# A minibinder for an ERAP1-like C-terminal domain

The target is an ERAP1-like C-terminal domain-containing protein from *Callosobruchus maculatus*.

Target sequence: MEELRLIISNYEYSGLYDNFILKLVKPMFHDLGTEQRPYDTQNEKLLRLHVVTAACRLRYGRCITWAREQYYQWMHEIDPDTRNPISIDYRFIAQCTAIRAGGPYEWDFLWNRTLSEKISPVDLQTAYLSLG

Starting binder: MSPRREFVYRKAIELADLYADKFPGGDYGADADDDDDDDLDLYDNMTDDEFDELEREIERHMAAIARQ

In silico complex, binder last:
Amino acid sequence: MEELRLIISNYEYSGLYDNFILKLVKPMFHDLGTEQRPYDTQNEKLLRLHVVTAACRLRYGRCITWAREQYYQWMHEIDPDTRNPISIDYRFIAQCTAIRAGGPYEWDFLWNRTLSEKISPVDLQTAYLSLG
Amino acid sequence: MSPRREFVYRKAIELADLYADKFPGGDYGADADDDDDDDLDLYDNMTDDEFDELEREIERHMAAIARQ
Repeated sequence: MEELRLIISNYEYSGLYDNFILKLVKPMFHDLGTEQRPYDTQNEKLLRLHVVTAACRLRYGRCITWAREQYYQWMHEIDPDTRNPISIDYRFIAQCTAIRAGGPYEWDFLWNRTLSEKISPVDLQTAYLSLG
Repeated sequence: MSPRREFVYRKAIELADLYADKFPGGDYGADADDDDDDDLDLYDNMTDDEFDELEREIERHMAAIARQ
């Protein structure tokens, strides 16, 4: 009973608010995009990062697709321990999103990076945070 | 970026983060209506009363979610 009530309660509250929140988030995600622009101010760069982070945390499908494409590009690198093509600014949110949306193959790939002697300290920390 | 649009974007980020914190297991982002007809001037074209109502609606959602 309590487990069922919790599941139903979360589902009902999600249905009450997700349409409103998505109506706000979709246009701002489309407006700002996922690509860094050469003349953005630091404020604009941070705003885009926050928008992409929020959209992916909400599991907006276009954000999930973007994150998975970034992650798959990394998985297909010849030497993924020395080259991560994911932009450093988006690396954490792209990896987190790809792990959350993916399966054992994506999880094992990231875990194997943490076992490498060649991975940088920054990428190691990012990998551990993305696996948690 | 216009001041109204920046305000809404920052509030929407805050609202989305609060929502994701409160409902971490939910499925939020279905692509049922992936419409590309975004209106970037929407908020600037609102009357002051319409924009004030939007601000209040955002605040009501934040308060309701925070109480969960």

All structures here are computed, and every verdict on binding is a prediction from the modelled interface, not a measurement.

## The two helices and the loop between them

The first mutant changes the binder's valine 8 to isoleucine, isoleucine 13 to threonine, aspartate 36 to glutamate and glutamine 68 to arginine. Predicted binding is much weaker, so the starting design remains the incumbent, the best so far. Thr13 keeps Ile13's contacts with target His50 and Val51 and adds Ala54, but brings a hydroxyl into a largely nonpolar patch. Arg68 gives up contact with target Tyr13, Ile8 only grazes the target, and position 36 stays clear. The polar group at 13 is a plausible culprit, though this mutant cannot isolate it.

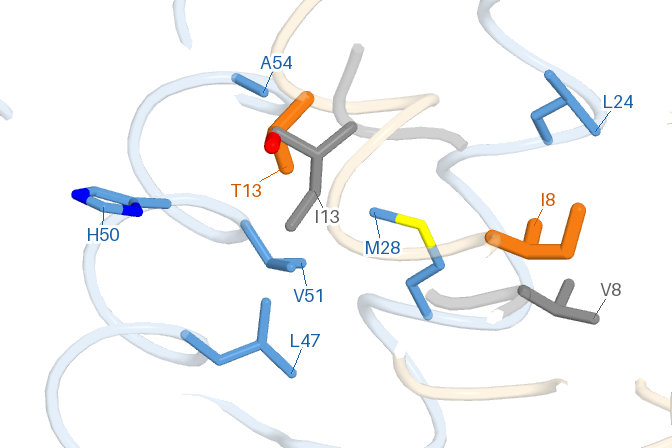
Isoleucine 13 to threonine and valine 8 to isoleucine near target Leu24, Met28, His50 and Val51, with old side chains gray, new ones orange and target residues blue. These views use one predicted model apiece and draw its polar contacts as dashes; the description keeps to bonds found in a majority of the models.

Swapping the binder's leucine 42 to phenylalanine weakens the modelled interaction. Neither side chain holds a contact from this loop position. Elsewhere, binder Phe23 gains target Tyr17, while binder Tyr9 and Arg10 stop packing against target Asp31 and Leu47, respectively. Any cost appears to be indirect.

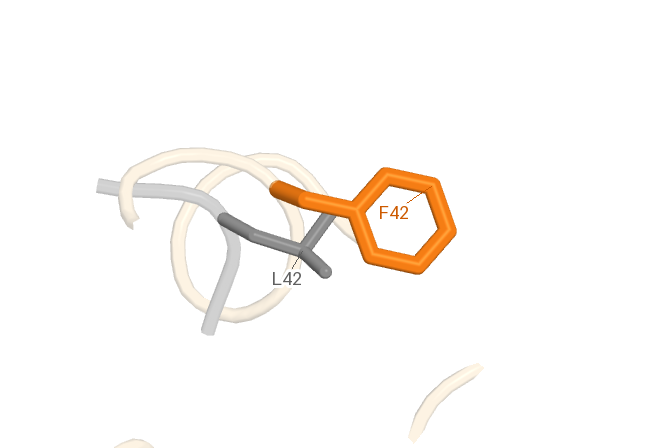
Leucine 42 to phenylalanine, with no target residue near enough to draw.

A mutant combining aspartate 17 to tryptophan, aspartate 27 to alanine, aspartate 36 to threonine and alanine 64 to asparagine ranks lower. Binder Asp17, on the first helix, had formed a salt bridge with target Arg57; tryptophan lies against target His50 and Thr53 instead. Asn64 still meets target Tyr17, and the two loop swaps make little or no contact. The new packing may not repay the lost charge pair.

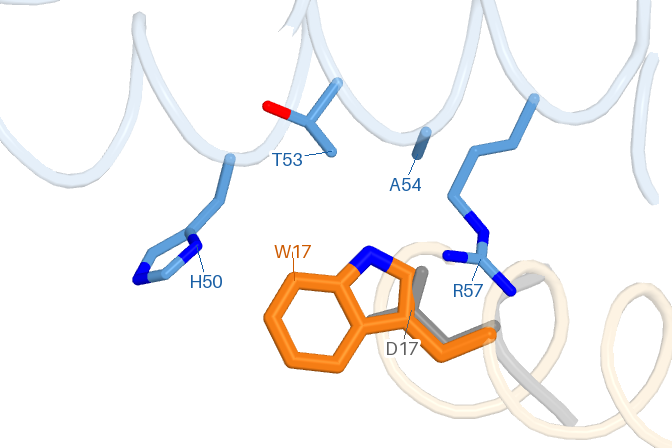
Aspartate 17 to tryptophan beside target His50, Thr53, Ala54 and Arg57.

Together, leucine 15 to isoleucine, leucine 40 to alanine, glutamate 57 to arginine and alanine 64 to lysine are predicted to destabilize the complex greatly. Binder Leu15 had covered target Phe20 and Ile21, whereas isoleucine, which branches closer to the backbone, reaches only Ile21. The other three positions keep their partners, and Lys64 adds target Tyr13, but binder Asp38 loses its hydrogen bond to target His30. Poorer coverage of Phe20 may contribute, as may the added positive charge.

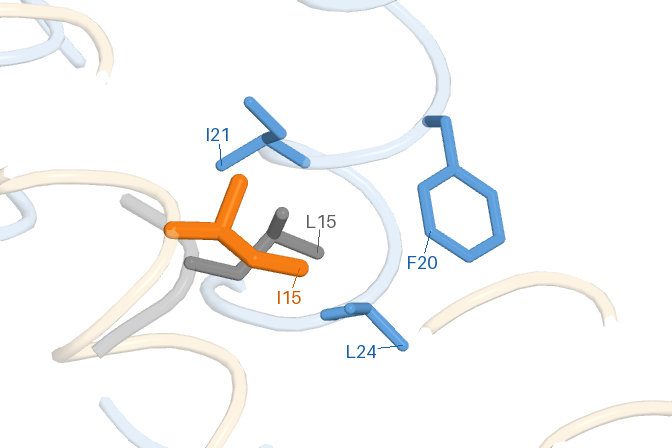
Leucine 15 to isoleucine beside target Phe20, Ile21 and Leu24.

## The loop near target residues 59 to 62

Changing aspartate 34 to glutamine leaves predicted binding about the same, and the incumbent stays. The binder's aspartate had a hydrogen bond to target Tyr60 and a salt bridge with target Arg62; glutamine merely brushes target Lys26. These bonds seem dispensable, perhaps because water competes well for the polar groups of a flexible loop.

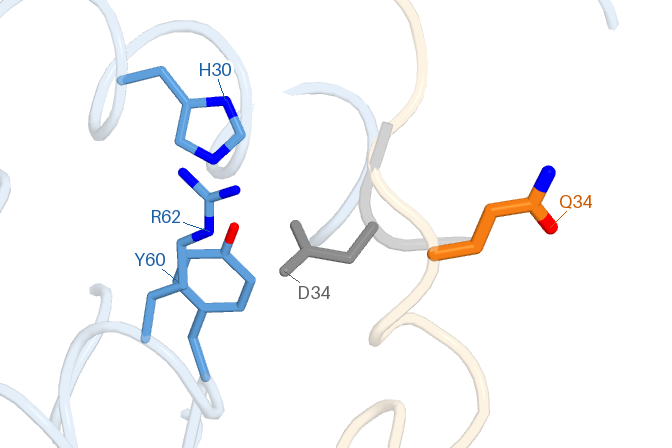
Aspartate 34 to glutamine with target His30, Tyr60 and Arg62.

With alanine 30 to arginine, the ranking again hardly moves, and the swap is not kept. The binder's alanine had no lasting contact, and arginine only skims target Arg59 and Gly61. The extra length apparently finds nothing useful to hold.

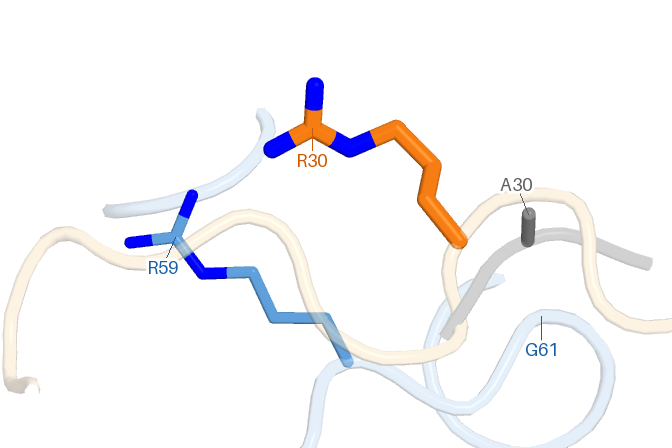
Alanine 30 to arginine near target Arg59 and Gly61, with the old binder laid onto the new pose.

## The helical faces

The single swap of isoleucine 13 to glutamine makes predicted binding far weaker. Binder Ile13 had rested on target His50 and Val51, and the mutant cannot be placed reliably on the target. Burying an amide costs hydrogen bonds to water that a nonpolar surface cannot replace. Taken with the earlier threonine, this suggests that position 13 needs a hydrophobic side chain.

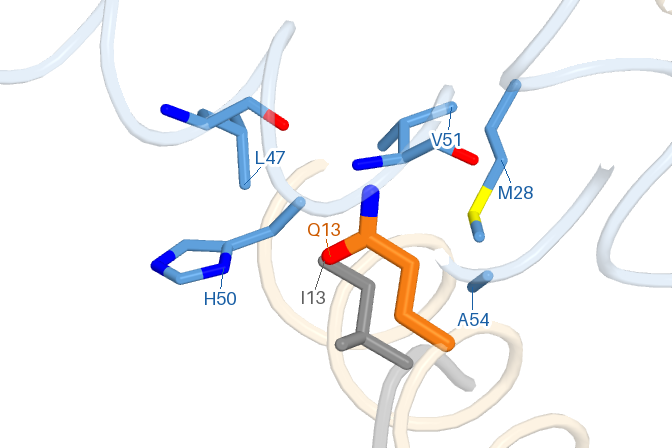
Isoleucine 13 to glutamine near target Met28, Leu47, His50, Val51 and Ala54, with the mutant laid onto the incumbent's pose.

The next mutant carries arginine 5 to histidine, leucine 15 to tyrosine, aspartate 38 to glutamate and isoleucine 65 to valine. It ranks far lower. No dependable pose emerges, so only the old contacts can be described: binder Arg5 paired with target Asp31, Leu15 with target Phe20 and Ile21, Asp38 with target Pro27 and His30, and Ile65 with target Tyr17. Histidine is shorter than arginine and mostly neutral, and tyrosine could crowd the leucine's site, but neither can be singled out.

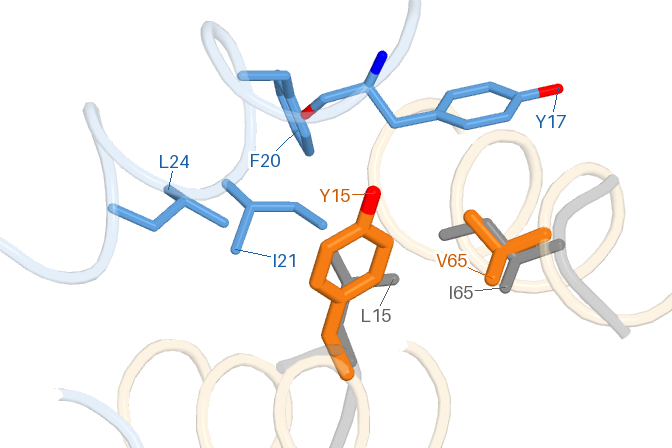
Leucine 15 to tyrosine and isoleucine 65 to valine near target Tyr17, Phe20, Ile21 and Leu24, with the mutant laid onto the incumbent's pose.

For arginine 5 to tyrosine, alanine 16 to methionine, phenylalanine 23 to valine and aspartate 35 to valine, the modelled interaction gets much weaker. The binder's position is again uncertain. Tyrosine cannot reproduce the salt bridge to target Asp31, and methionine may be too large where binder Ala16 sat against target Leu58. Binder Phe23 and Asp35 had no persistent contacts, although they could shape the loop.

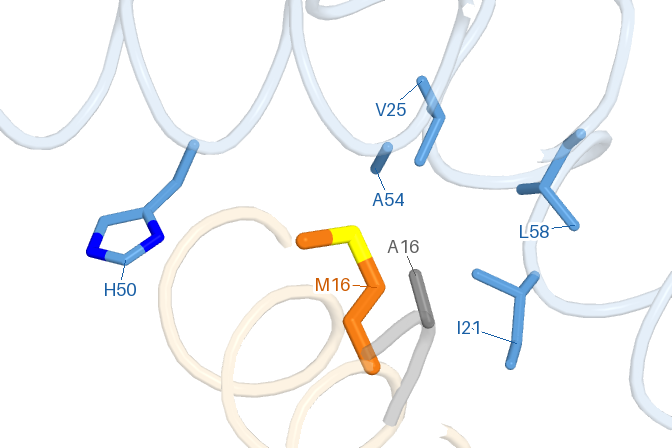
Alanine 16 to methionine among target Ile21, Val25, His50, Ala54 and Leu58.

On its own, aspartate 17 to arginine is predicted to destabilize the complex. The salt bridge with target Arg57 disappears, and the binder's new arginine finds no partner. The pose shifts, with binder Tyr9 losing its packing on target Asp31 and Leu32, and binder Arg10 leaving target Leu47. Repulsion may play a part, but the tryptophan mutant also ranks lower, so the missing acid is the simpler shared explanation.

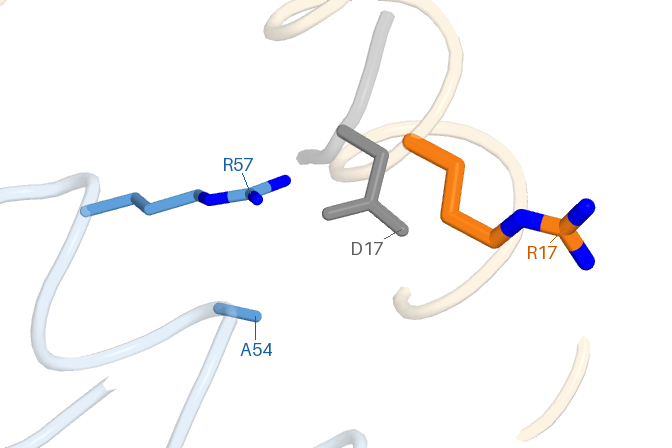
Aspartate 17 to arginine beside target Ala54 and Arg57.

Glutamate 6 to aspartate, arginine 10 to isoleucine, aspartate 38 to asparagine and histidine 61 to arginine together leave the modelled interaction essentially unchanged. Binder positions 6 and 10 lose their hydrogen bonds to target Asn43, position 10 also releases target Leu47, and Asn38 leaves target Pro27 and His30. In a shifted pose, binder Arg61 keeps target Phe20, trades target Tyr17 for Tyr11 and forms a salt bridge with target Asp18. Gains and losses may cancel, and the incumbent stands.

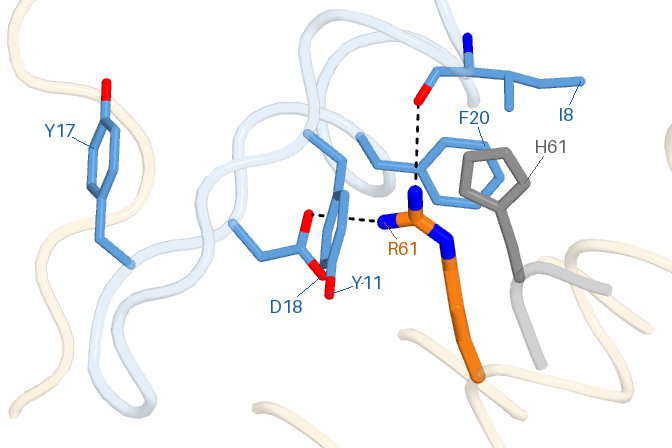
Histidine 61 to arginine with target Ile8, Tyr11, Tyr17, Asp18 and Phe20.

A mutant with alanine 16 to glutamate, tyrosine 19 to proline, aspartate 33 to serine and isoleucine 58 to valine ranks much lower. Its pose is too uncertain to read. Glutamate brings charge to the spot facing target Leu58. Proline tends to break helices, and it removes a ring that lay against target Ser14, Tyr17, Asp18, Ile21 and Leu58. Valine shortens a side chain that met target Phe20 and Leu24, while binder Asp33 had a backbone hydrogen bond with target Lys26. Several of these swaps could be responsible.

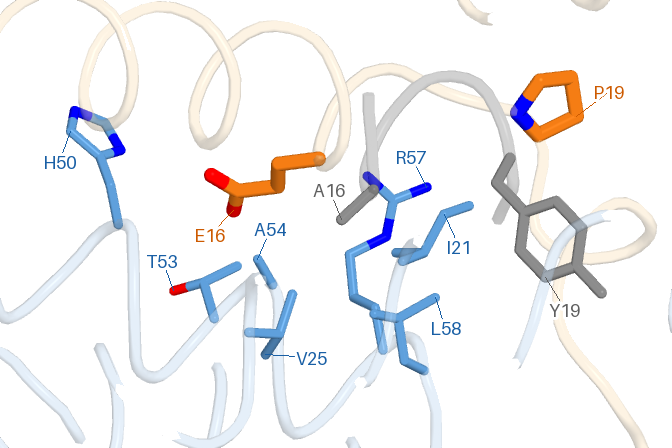
Alanine 16 to glutamate and tyrosine 19 to proline near target Ile21, Val25, Ala54, Arg57 and Leu58, with the mutant laid onto the incumbent's pose.

## Around target Leu47, Pro27 and Tyr17

Swapping arginine 10 to tryptophan makes predicted binding stronger, and this mutant becomes the incumbent. The binder's arginine had hydrogen-bonded to target Asn43 and touched target Leu47; the indole ring spreads across target Leu46, Leu47 and His50. A broad, flat side chain probably buries this patch better, which would also fit the smaller isoleucine's lack of contact here. Binder Leu40 now meets target Lys26 and His30, and binder Leu42 reaches target Pro27. Binder Ala16 leaves target Leu58, and binder Asp34 loses its bonds to target Tyr60 and Arg62, again suggesting that they matter little.

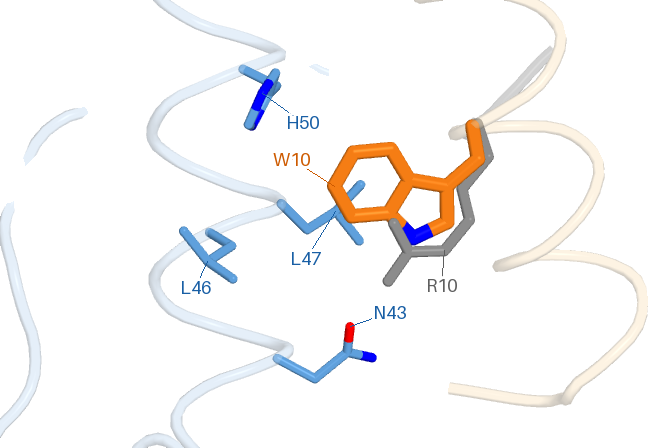
Arginine 10 to tryptophan beside target Asn43, Leu46, Leu47 and His50.

Added to Trp10, alanine 20 to valine, leucine 42 to phenylalanine, histidine 61 to valine and alanine 64 to glutamate are predicted to stabilize the complex further. All four are carried forward. Binder Val20 keeps target Arg57 and adds Leu58, and Phe42 packs against target Lys23 and Pro27 where leucine met Leu24 and Pro27. On the second helix, Val61 preserves contact with target Tyr17 and Phe20, while Glu64 hydrogen-bonds to target Tyr17 in place of alanine's backbone bond to target Tyr13.

No one swap can claim the gain. Phenylalanine 42 ranked lower when tried alone, at a stage when that position was out of contact. It may suit a loop that now lies against the target, or its companions may simply outweigh it.

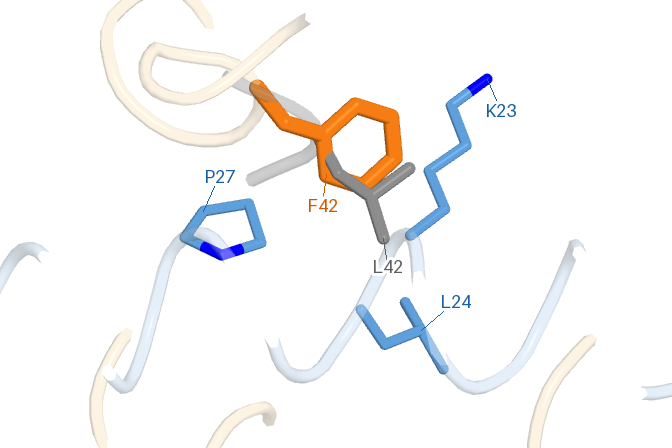
Leucine 42 to phenylalanine beside target Lys23, Leu24 and Pro27.

Aspartate 27 to glycine ranks about level with the incumbent and is not adopted. The swap removes a binder acid lying close to target Asp18, and glycine only lightly touches target Tyr13, Leu58 and Arg59. Binder Gly29 gains a backbone hydrogen bond with target Leu58, while binder Leu54 loses target Phe20. Any relief from repulsion seems small, or is offset by greater loop flexibility.

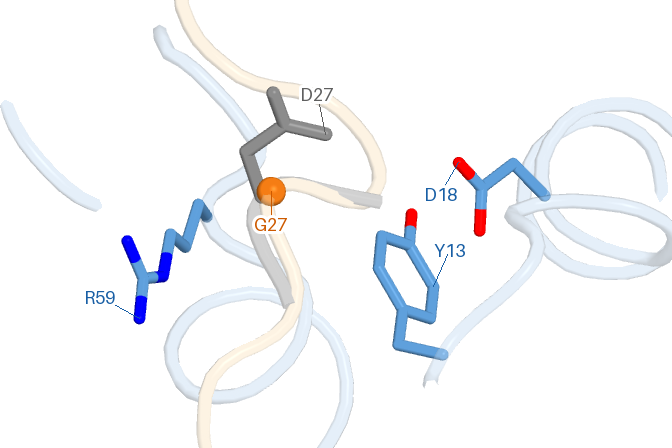
Aspartate 27 to glycine with target Tyr13, Asp18 and Arg59.

With tyrosine 19 to histidine, lysine 22 to tyrosine, phenylalanine 42 to tryptophan and glutamate 64 to aspartate, predicted binding is weaker. Binder His19 keeps much of the tyrosine's network, including the hydrogen bond to target Asp18, and adds target Ser14. Trp42 adds target Leu24. However, Tyr22 packs on target Arg57 instead of making lysine's backbone hydrogen bond with target Ser9, and the shorter Asp64 no longer hydrogen-bonds to target Tyr17. In the loop, binder Phe23 leaves target Ser9 and Tyr13, while binder Tyr28 gains target Arg100 and Ala101. The losses may outweigh the new packing.

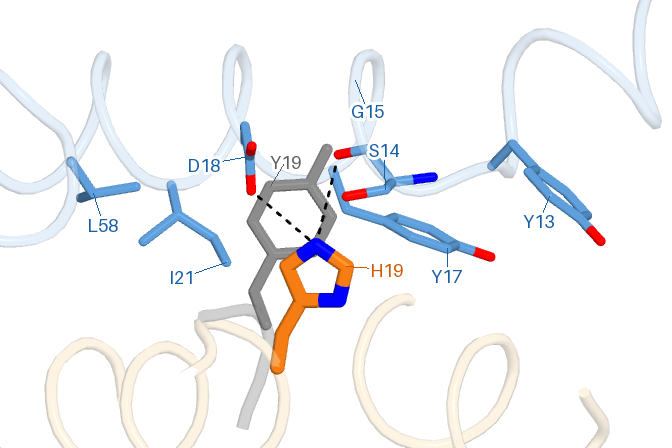
Tyrosine 19 to histidine among target Tyr13, Ser14, Tyr17, Asp18, Ile21 and Leu58.

## The whole interface

The best design carries Trp10, Val20, Phe42, Val61 and Glu64. It ranks far higher than the start, and its interface is predicted with confidence.

Final binder: MSPRREFVYWKAIELADLYVDKFPGGDYGADADDDDDDDLDFYDNMTDDEFDELEREIERVMAEIARQ

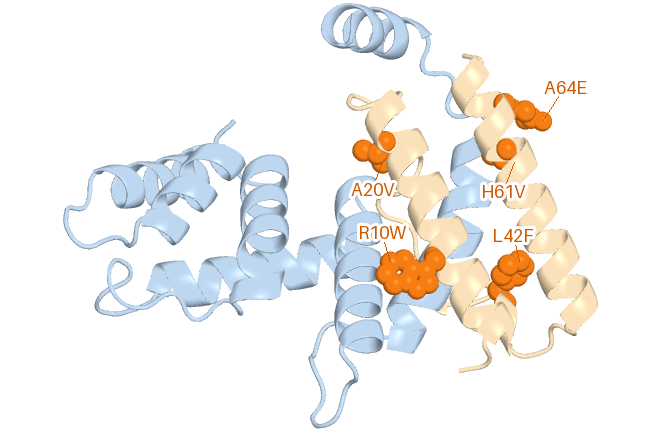
The final complex, with the target pale blue, the binder pale orange and the side chains that differ from the start as orange spheres.

The predictions favor a first helix with a broad aromatic at position 10 against target Leu46, Leu47 and His50, a hydrophobic residue at 13 against target His50 and Val51, and an acid at 17 facing target Arg57. These preferences rest on single swaps.

Combined mutants more tentatively support binder Arg5 opposite target Asp31, Leu15 on target Phe20 and Ile21, and a small residue at 16. They also point to binder Tyr19 beside target Asp18, Val20 on target Leu58, and an acid at 64 long enough to reach target Tyr17. Binder Tyr9, never swapped, covers target Met28, Leu32 and Leu47, while binder Leu54, Ile58, Val61 and Ile65 give a nonpolar face to target Tyr17, Phe20 and Leu24.

The predictions disfavor polar residues at binder position 13, loss of the acid at 17 and, less certainly, bulk or charge at 16 and proline at 19. Single swaps at loop positions 27, 30 and 34 make little predicted difference, and Phe42 is supported only in a design whose loop brings it against the target.